A tryptophan on a loop of the target, directly after an arginine in the sequence, was the most distinctive residue of the site considered here. The target was an EVE domain-containing protein from Chloroflexota, possibly represented by a single domain, and the binder was a helical miniprotein of 80 residues.

Target sequence: MANNYWMIVQTEENYKITSDRGFDLVGLTKRQRKRAQRMEPEDRLLFYISGSRKWAASAYVESECFEDEEIIWESIGTRNEIYPYRAKIRKGIALKPDKYINGLELGPTLEYTKRWSPKLWYLAFVDTIHLLPQRDFNLIENEMRRTLKKKLVEVKAENDS

Starting binder sequence: MARKLTPEEREEAQERFLLRLLREVIENDEEFDDSVMARYADFFGRLMGMDKREVVSQYSSLFREAIEIISEDDDDDDDD

Here is the predicted structure of the unmutated complex.
């Protein structure tokens, strides 16, 4: 079975909730039931923070979709959203805020956004979950890995000095 | 009087407005016209120092491009 590569779009407030829980769970809106039900163990997740246009983390899906009514994430605007479609996940890469991957350069270059002008590319991320081409997921996650590699090299150099 | 926003704050306000509007049009299956944009323009207009007519004048054409892209993606789908 081919794995799917999903992008989860969250506000900064809801991403903080996901991060503070230790990336144990993802929740999807009622509107996104069909996409949520397509998630399977071994699928990948990429977390995008709307508003700041940054990718903050990656994760692995560990369960099929299930329903839950526990209030975890905040509803956006005037909607009464409880994010009832859930899956267990585990953390992949999670960056500190000063290292988040900036979307301004990479966003317009993705296969997922290729039909959008540079002024409009962020509108392609209108939903709370999107199915990404594997190439786009890998491009962004590899940039996260490079960021972590740079940090490790700097720490080693400081310790050797 | 309009508050003075940084360039970054203006860009964020614009993104939030356009995304909110696009989501509402998609979720409600609403045909877009200038009156739909004007309905959502009040808060954004106050932040940017624009009245509703100015918001429509500056953003309506750009937003129609977005609707056109979304509609093209839907043309090959089922009737749902």
């Amino acid at each position: 079975m081919a794995n799917n590569y999903w992008m989860i779009v969250q506000t900064e407030e809801n991403y903080k909730i996901t991060s503070d829980r230790g990336f144990d769970l993802v929740g999807l809106t009622k509107r996104q039931r069909k996409r949520a039900q397509r998630m399977e163990p071994e699928d990948r997740l990429l977390f995008y923070i709307s508003g700041s246009r940054k990718w903050a983390a990656s994760a692995y899906v560990e369960s099929e979709c299930f329903e839950d009514e526990e209030i975890i994430w905040e509803s956006i605007g005037t909607r009464n959203e409880i994010y009832p479609y859930r899956a267990k996940i585990r953390k992949g890469i999670a960056l500190k805020p000063d290292k988040y991957i900036n979307g301004l350069e990479l966003g317009p270059t993705l296969e997922y956004t290729k039909r959008w002008s540079p002024k409009l590319w962020y509108l392609a991320f209108v939903d709370t979950i999107h199915l990404l081409p594997q190439r786009d997921f890998n491009l962004i996650e590899n940039e996260m890995r490079r960021t972590l590699k740079k940090k490790l090299v700097e720490v080693k150099a400081e310790n050797d000095s | 009087m309009a508050r003075k926003l940084t360039p970054e704050e203006r860009e964020e306000a614009q993104e939030r407005f356009l995304l909110r509007l696009l989501r509402e049009v998609i979720e409600n299956d609403e045909e877009f016209d200038d009156s739909v944009m004007a309905r959502y323009a009040d808060f954004f207009g106050r932040l940017m120092g624009m009245d509703k007519r100015e918001v429509v004048s500056q953003y309506s054409s750009l937003f129609r491009e977005a609707i056109e892209i979304i509609s093209e993606d839907d043309d090959d789908d089922d009737d749902d």

All structures and binding effects below were computed estimates, which experiments would have to confirm.

The starting binder laid its third helix against that tryptophan, W116, and the adjacent R115. Its first helix met target residues Y122, L123 and V126 and the arginines R31, R53 and R79. Each mutant was built on and compared with the template, meaning the best design up to that point, initially the starting binder.

## Mutant E15I/L19Y/I26W

For the E15I/L19Y/I26W mutant, predicted binding deteriorated sharply, and no reliable complex emerged. In the template's first helix, E15 had formed a salt bridge with target R53, L19 had rested against target Y122, L123 and V126, and I26 had also touched V126. Both the lost charge and crowding by the new aromatic rings were plausible causes, but they could not be separated.

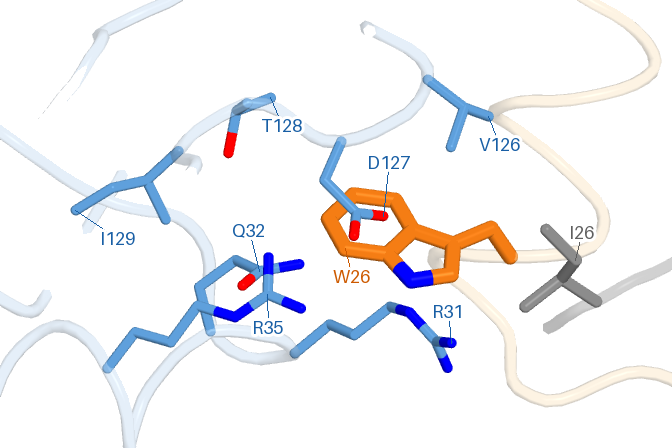
I26W laid onto the earlier pose near target R31, V126 and D127, with the old side chain gray, the new one orange and target residues blue. The close-ups each come from a single predicted structure, whose polar contacts are dashed; the discussion ignores those that don't recur across predictions.

## Mutant I69F

I69F was predicted to make the binder engage the target much less well. Binder I69, in the third helix, had lain against target R115 and W116, whereas the mutant could not be placed with confidence. Phenylalanine is also hydrophobic, so the difficulty was probably one of shape, with a broad, rigid ring replacing a compact branched chain.

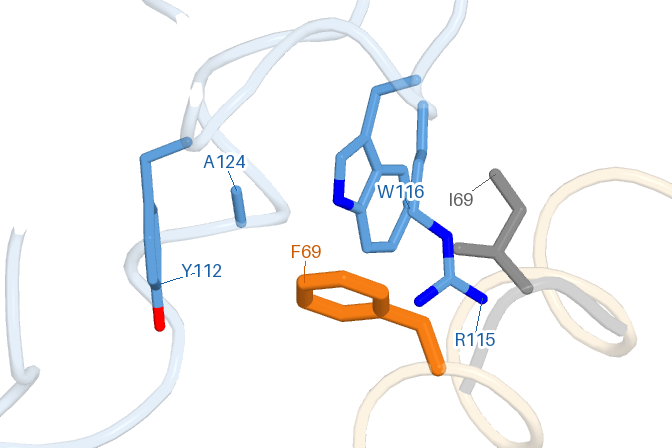
I69F with target Y112, R115, W116 and A124.

## Mutant E15L

With E15L alone, the binder's expected engagement was severely impaired, and its position became uncertain. Leucine could in principle preserve the contact of E15 with target Y122, but not its salt bridge to target R53. The result suggested that the carboxylate mattered at this position.

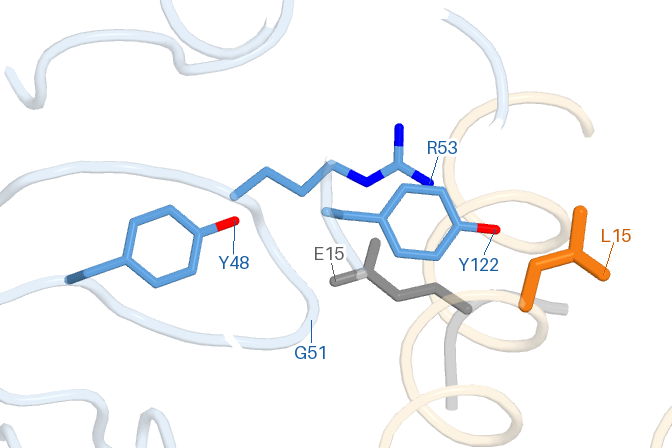
E15L superposed on the earlier pose, beside target R53 and Y122.

## Mutant K52A

The K52A mutant was expected to bind less tightly than the template and yielded no dependable binding mode. Binder K52 lay in the third helix and had made no consistent contact with the target, so the interface offered no explanation.

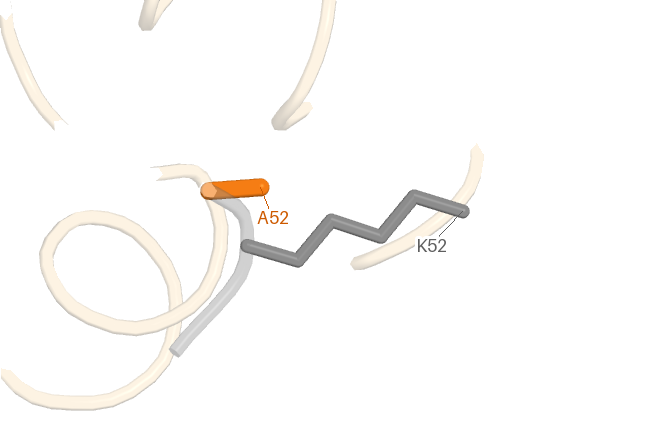
K52A, with no target residue near enough to be drawn.

## Mutant E11Q/A66S/E72H

Predicted binding fell steeply for E11Q/A66S/E72H, leaving the arrangement of the complex unresolved. Binder E11 and E72 had formed salt bridges with target R53 and R115, respectively, and binder A66 had sat against target W116. The mutations removed acidic partners from both arginines and put a hydroxyl beside the indole ring; any of these changes could have contributed.

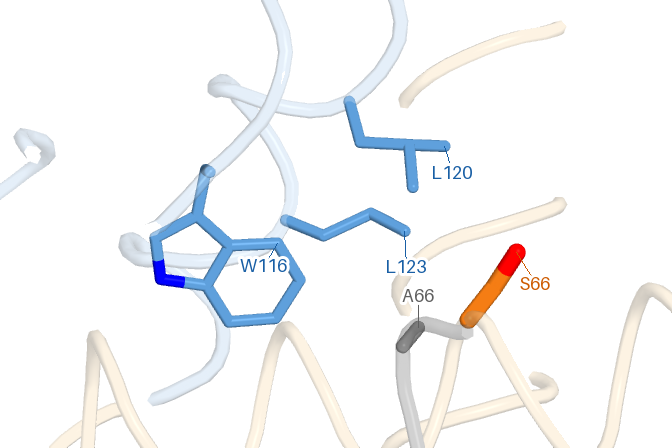
A66S laid onto the earlier pose, near target W116, L120 and L123.

## Mutant E15A/D73Q

E15A/D73Q made the binder a poorer partner in the prediction, with no well-defined placement on the target. The mutations removed the charges that had paired binder E15 with target R53 and binder D73 with target R115. The result agreed with a need for an acid at position 15, although the contribution of D73Q remained unknown.

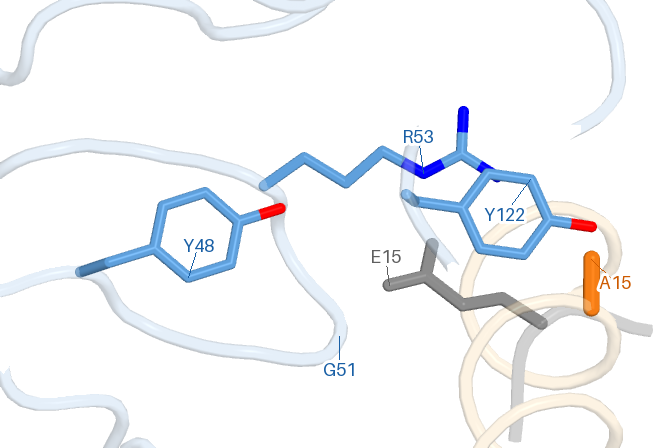
E15A superposed on the earlier pose, with target Y48, G51, R53 and Y122.

## Mutant L19E/E27L/D73Q

When the binder took on L19E/E27L/D73Q, its predicted engagement was enhanced, and this mutant became the template. The binder shifted on the target. Its new E19 formed a salt bridge with target R53 while still touching Y122 and L123, and binder E11 lost its own bridge to R53. Binder L27 gave up the glutamate's pairing with target R79 and contacted target I76. Binder Q73 exchanged the bridge to target R115 for hydrogen bonds to target Y112, W116 and the backbone of A124.

Binder N28 also gained hydrogen bonds to target T78 and R79. The amide of Q73, able to both donate and accept hydrogen bonds, appeared well suited to its surroundings, but the gain could be assigned only to the whole set.

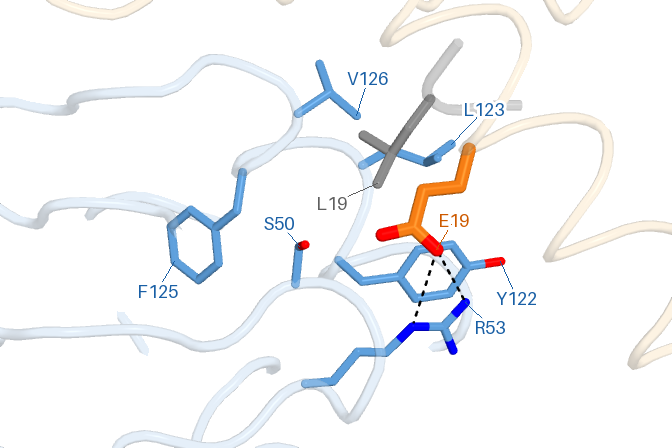
L19E among target R53, Y122, L123 and V126.

## Mutant N28W

N28W was expected to bind more weakly than the new template. At the end of the binder's first helix, tryptophan retained a hydrogen bond to target T78 but lost the backbone hydrogen bond that N28 had made with target R79. Binder Q73 also lost its bond to the target A124 backbone, so the bulky ring may have disturbed the fit well beyond its own position.

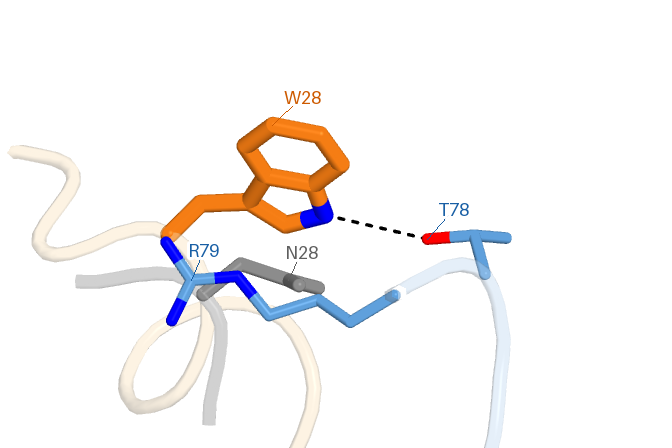
N28W beside target T78 and R79.

## Mutant R23E

For R23E, predicted binding persisted essentially unchanged, and the template was retained. Glutamate still lay against target V126 but lacked the arginine's hydrogen bond to its backbone, while binder L27 moved from target I76 to R79 and D127. Tolerance of a charge reversal implied that neither the positive charge nor that hydrogen bond was essential.

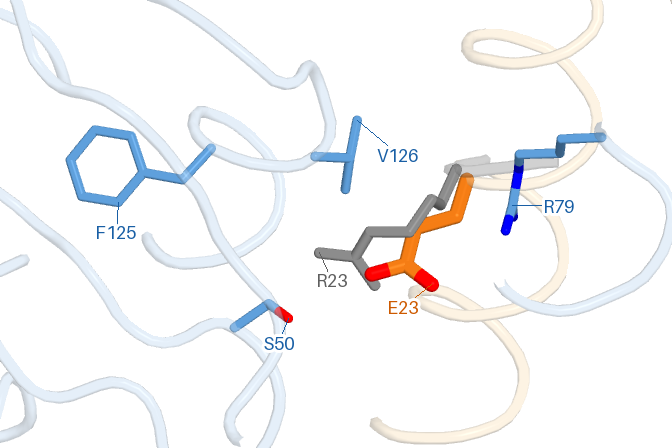
R23E with target S50, R79, F125 and V126.

## Mutant E19L/N28T

E19L/N28T was predicted to leave the binder far less able to bind, and no trustworthy complex was obtained. Restoring leucine at position 19 removed a salt bridge to target R53, while threonine replaced the asparagine that had bonded to target T78 and R79. The starting binder had accommodated leucine, so the shifted arrangement may have depended more on E19, although N28T could equally have been responsible.

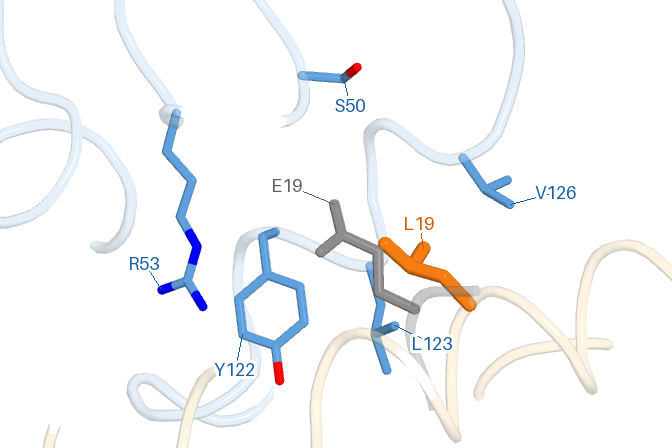
E19L near target R53, Y122, L123 and V126.

## Mutant E15D/E72D

With E15D/E72D, engagement was expected to be preserved, and the mutations were not carried forward. Binder D72 maintained the salt bridge to target R115. Binder D15 no longer paired with target R53, but it stayed against target Y122 and gained a hydrogen bond to it. With binder E19 available to R53, a shorter acid at position 15 apparently sufficed.

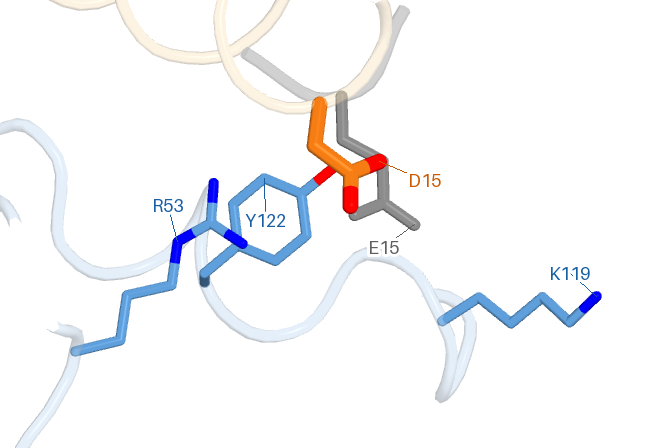
E15D with target R53, K119 and Y122.

## Mutant E19K/R23K

The E19K/R23K mutant was computed to bind far less tightly than the template, and its orientation could not be established. Lysine at position 19 put a positive charge where the binder had paired with target R53. R23K conserved the charge beside target V126, at a position that had tolerated glutamate. Repulsion from R53 was therefore the likelier cause, though it was not tested alone.

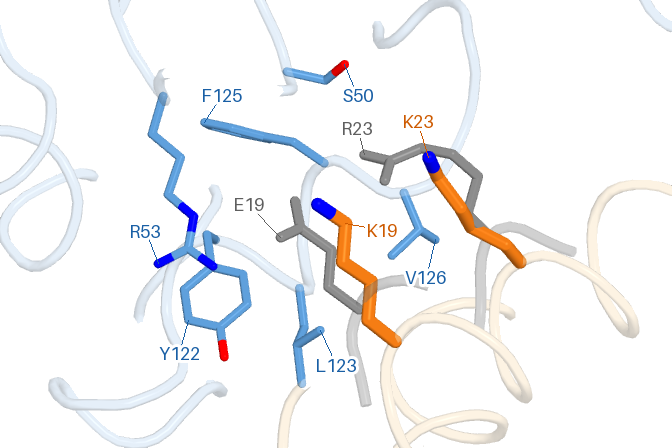
E19K and R23K with target R53, Y122, L123 and V126.

## Mutant I70W/Q73V

Binding probably deteriorated for I70W/Q73V, according to the model. Binder W70 kept the isoleucine's contact with target W116 and extended to target A124, V126, D127 and H130. Binder V73, however, only grazed target R115 and W116 and lost the glutamine's hydrogen bonds, while binder N28 lost its bonds to target T78 and R79. The broader aromatic contact apparently did not compensate for these polar interactions, or itself displaced the binder.

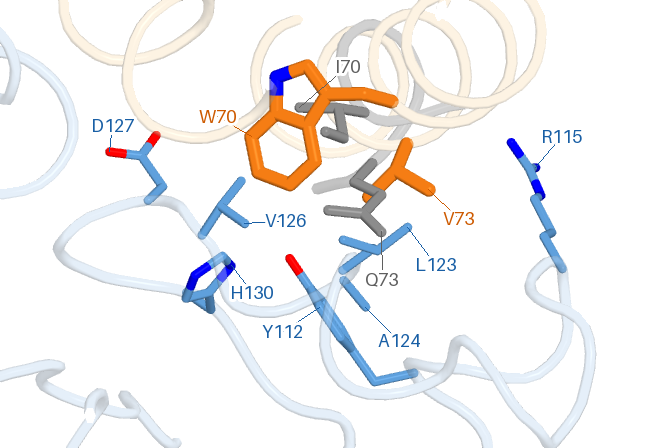
I70W and Q73V with target Y112, R115, A124, V126, D127 and H130.

## Mutant E19A/Q73D

E19A/Q73D greatly weakened predicted binding and left no convincing placement of the binder. Alanine removed the salt bridge from position 19 to target R53. Aspartate, the original residue at position 73, was shorter than glutamine and could not donate side-chain hydrogen bonds near target Y112, W116 and A124. Both helices thus lost polar attachments, and their shares of the effect were unresolved.

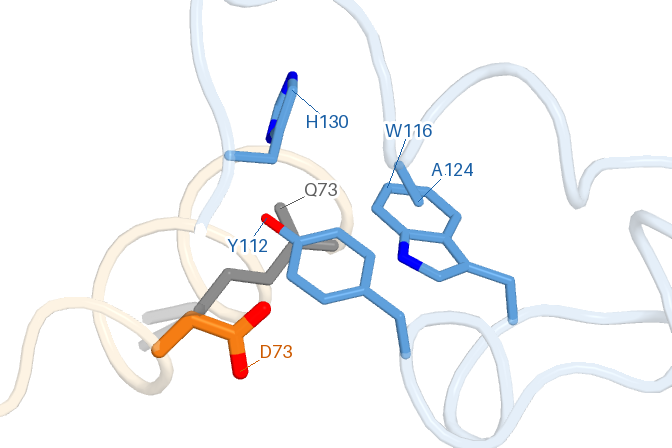
Q73D laid onto the earlier pose, near target Y112, W116, A124 and H130.

## Mutant L21V

On taking up L21V, the binder was expected to engage the target better, and the mutant became the template. Neither leucine nor valine at this first-helix position touched the target consistently. Binder L18 replaced E19 against target L123, and binder N28 lost a hydrogen bond to target T78. The smaller side chain may have let the helix settle differently, but the contacts did not clearly explain the gain.

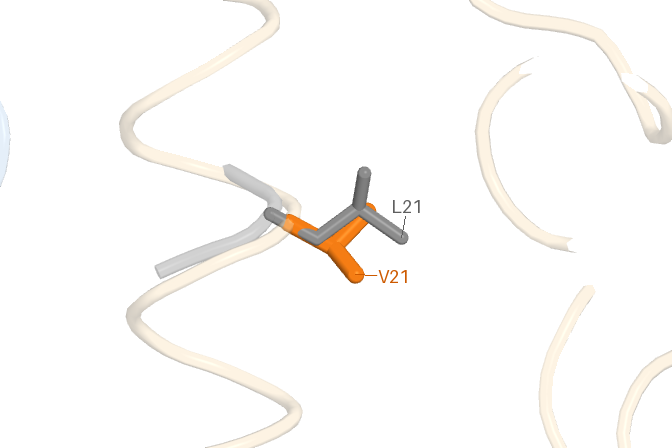
L21V, with no target residue close enough to be shown.

## Mutant N28D/D76E

N28D/D76E was predicted to bind more tightly than the template and replaced it. Binder N28 had touched target G77 and bonded to the T78 backbone, whereas D28 formed a salt bridge with target R79, as did binder E24. At position 76, the longer acid switched from target R38 to R115, which binder E72 released. Binder Q73 lost its bonds to target W116 and A124 but gained one to the Y112 backbone. Better pairing of acids with arginines plausibly accounted for the improvement, although neither mutation was examined separately.

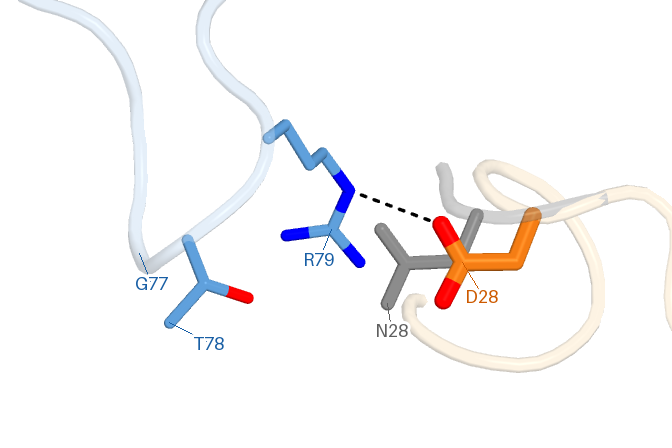
N28D with target G77, T78 and R79.

## Mutant E15Y/L27T

For E15Y/L27T, modelled binding deteriorated greatly, and the template stood. Binder Y15 lay against target R53 and Y122 and bonded to the target S50 backbone, but the salt bridges from positions 15 and 19 to R53 both disappeared, with binder E12 pairing there instead. Binder T27 only brushed target R31 and R79, whereas leucine had rested against R79 and D127. Either the displaced acids or the smaller side chain at position 27 could have explained the decline.

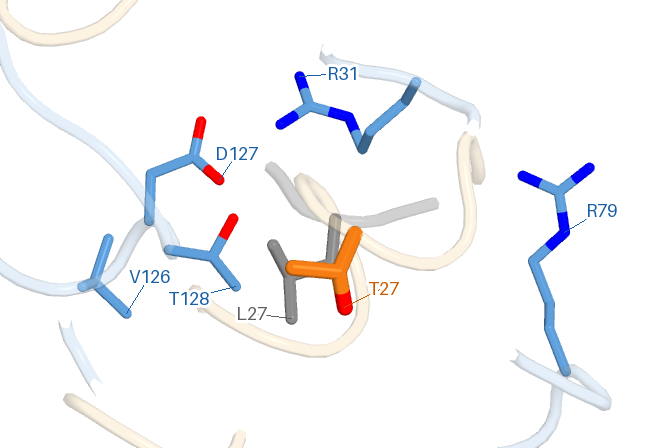
L27T near target R31, R79, V126 and D127.

## The final design and the target's preferences

The best design carried L19E/L21V/E27L/N28D/D73Q/D76E. It was predicted to bind far better than the starting binder, through a confidently modelled interface.

Final binder sequence: MARKLTPEEREEAQERFLERVLREVILDDEEFDDSVMARYADFFGRLMGMDKREVVSQYSSLFREAIEIISEQDDEDDDD

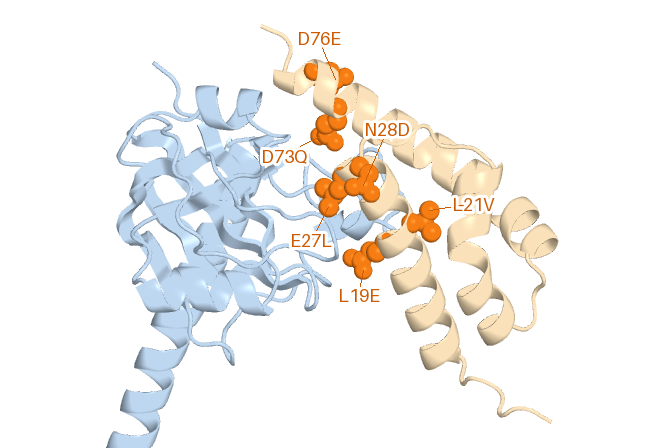
The final complex, with the target pale blue, the binder pale orange and side chains differing from the start shown as orange spheres.

The predictions favored a hydrophobic center surrounded by acids facing the target's arginines. In the center, binder L18, L22 and I26 covered target L123 and V126, while binder A66, I69 and I70 met target W116. Compact aliphatic side chains appeared to suit this surface, most clearly at position 69. Valine was preferred to leucine at position 21, away from the interface.

Around the center, the favored design directed E15 and E19 toward target R53, E24 and D28 toward R79, and E76 toward R115. Binder D29, D74 and D78 also paired with target R31, R35 and R38, but were never varied. Leucine at position 27 and a neutral, hydrogen-bonding glutamine at 73 belonged to the best combination, though neither was tested alone. Position 23 tolerated either charge, and positions 15 and 72 together accepted aspartate.

The predictions argued against leucine at position 15, phenylalanine at 69, tryptophan at 28 and, for unexplained reasons, alanine at 52. More tentatively, because the evidence came from combined mutations, they disfavored other uncharged residues at 15 and the loss of E19 or Q73 once these were in place.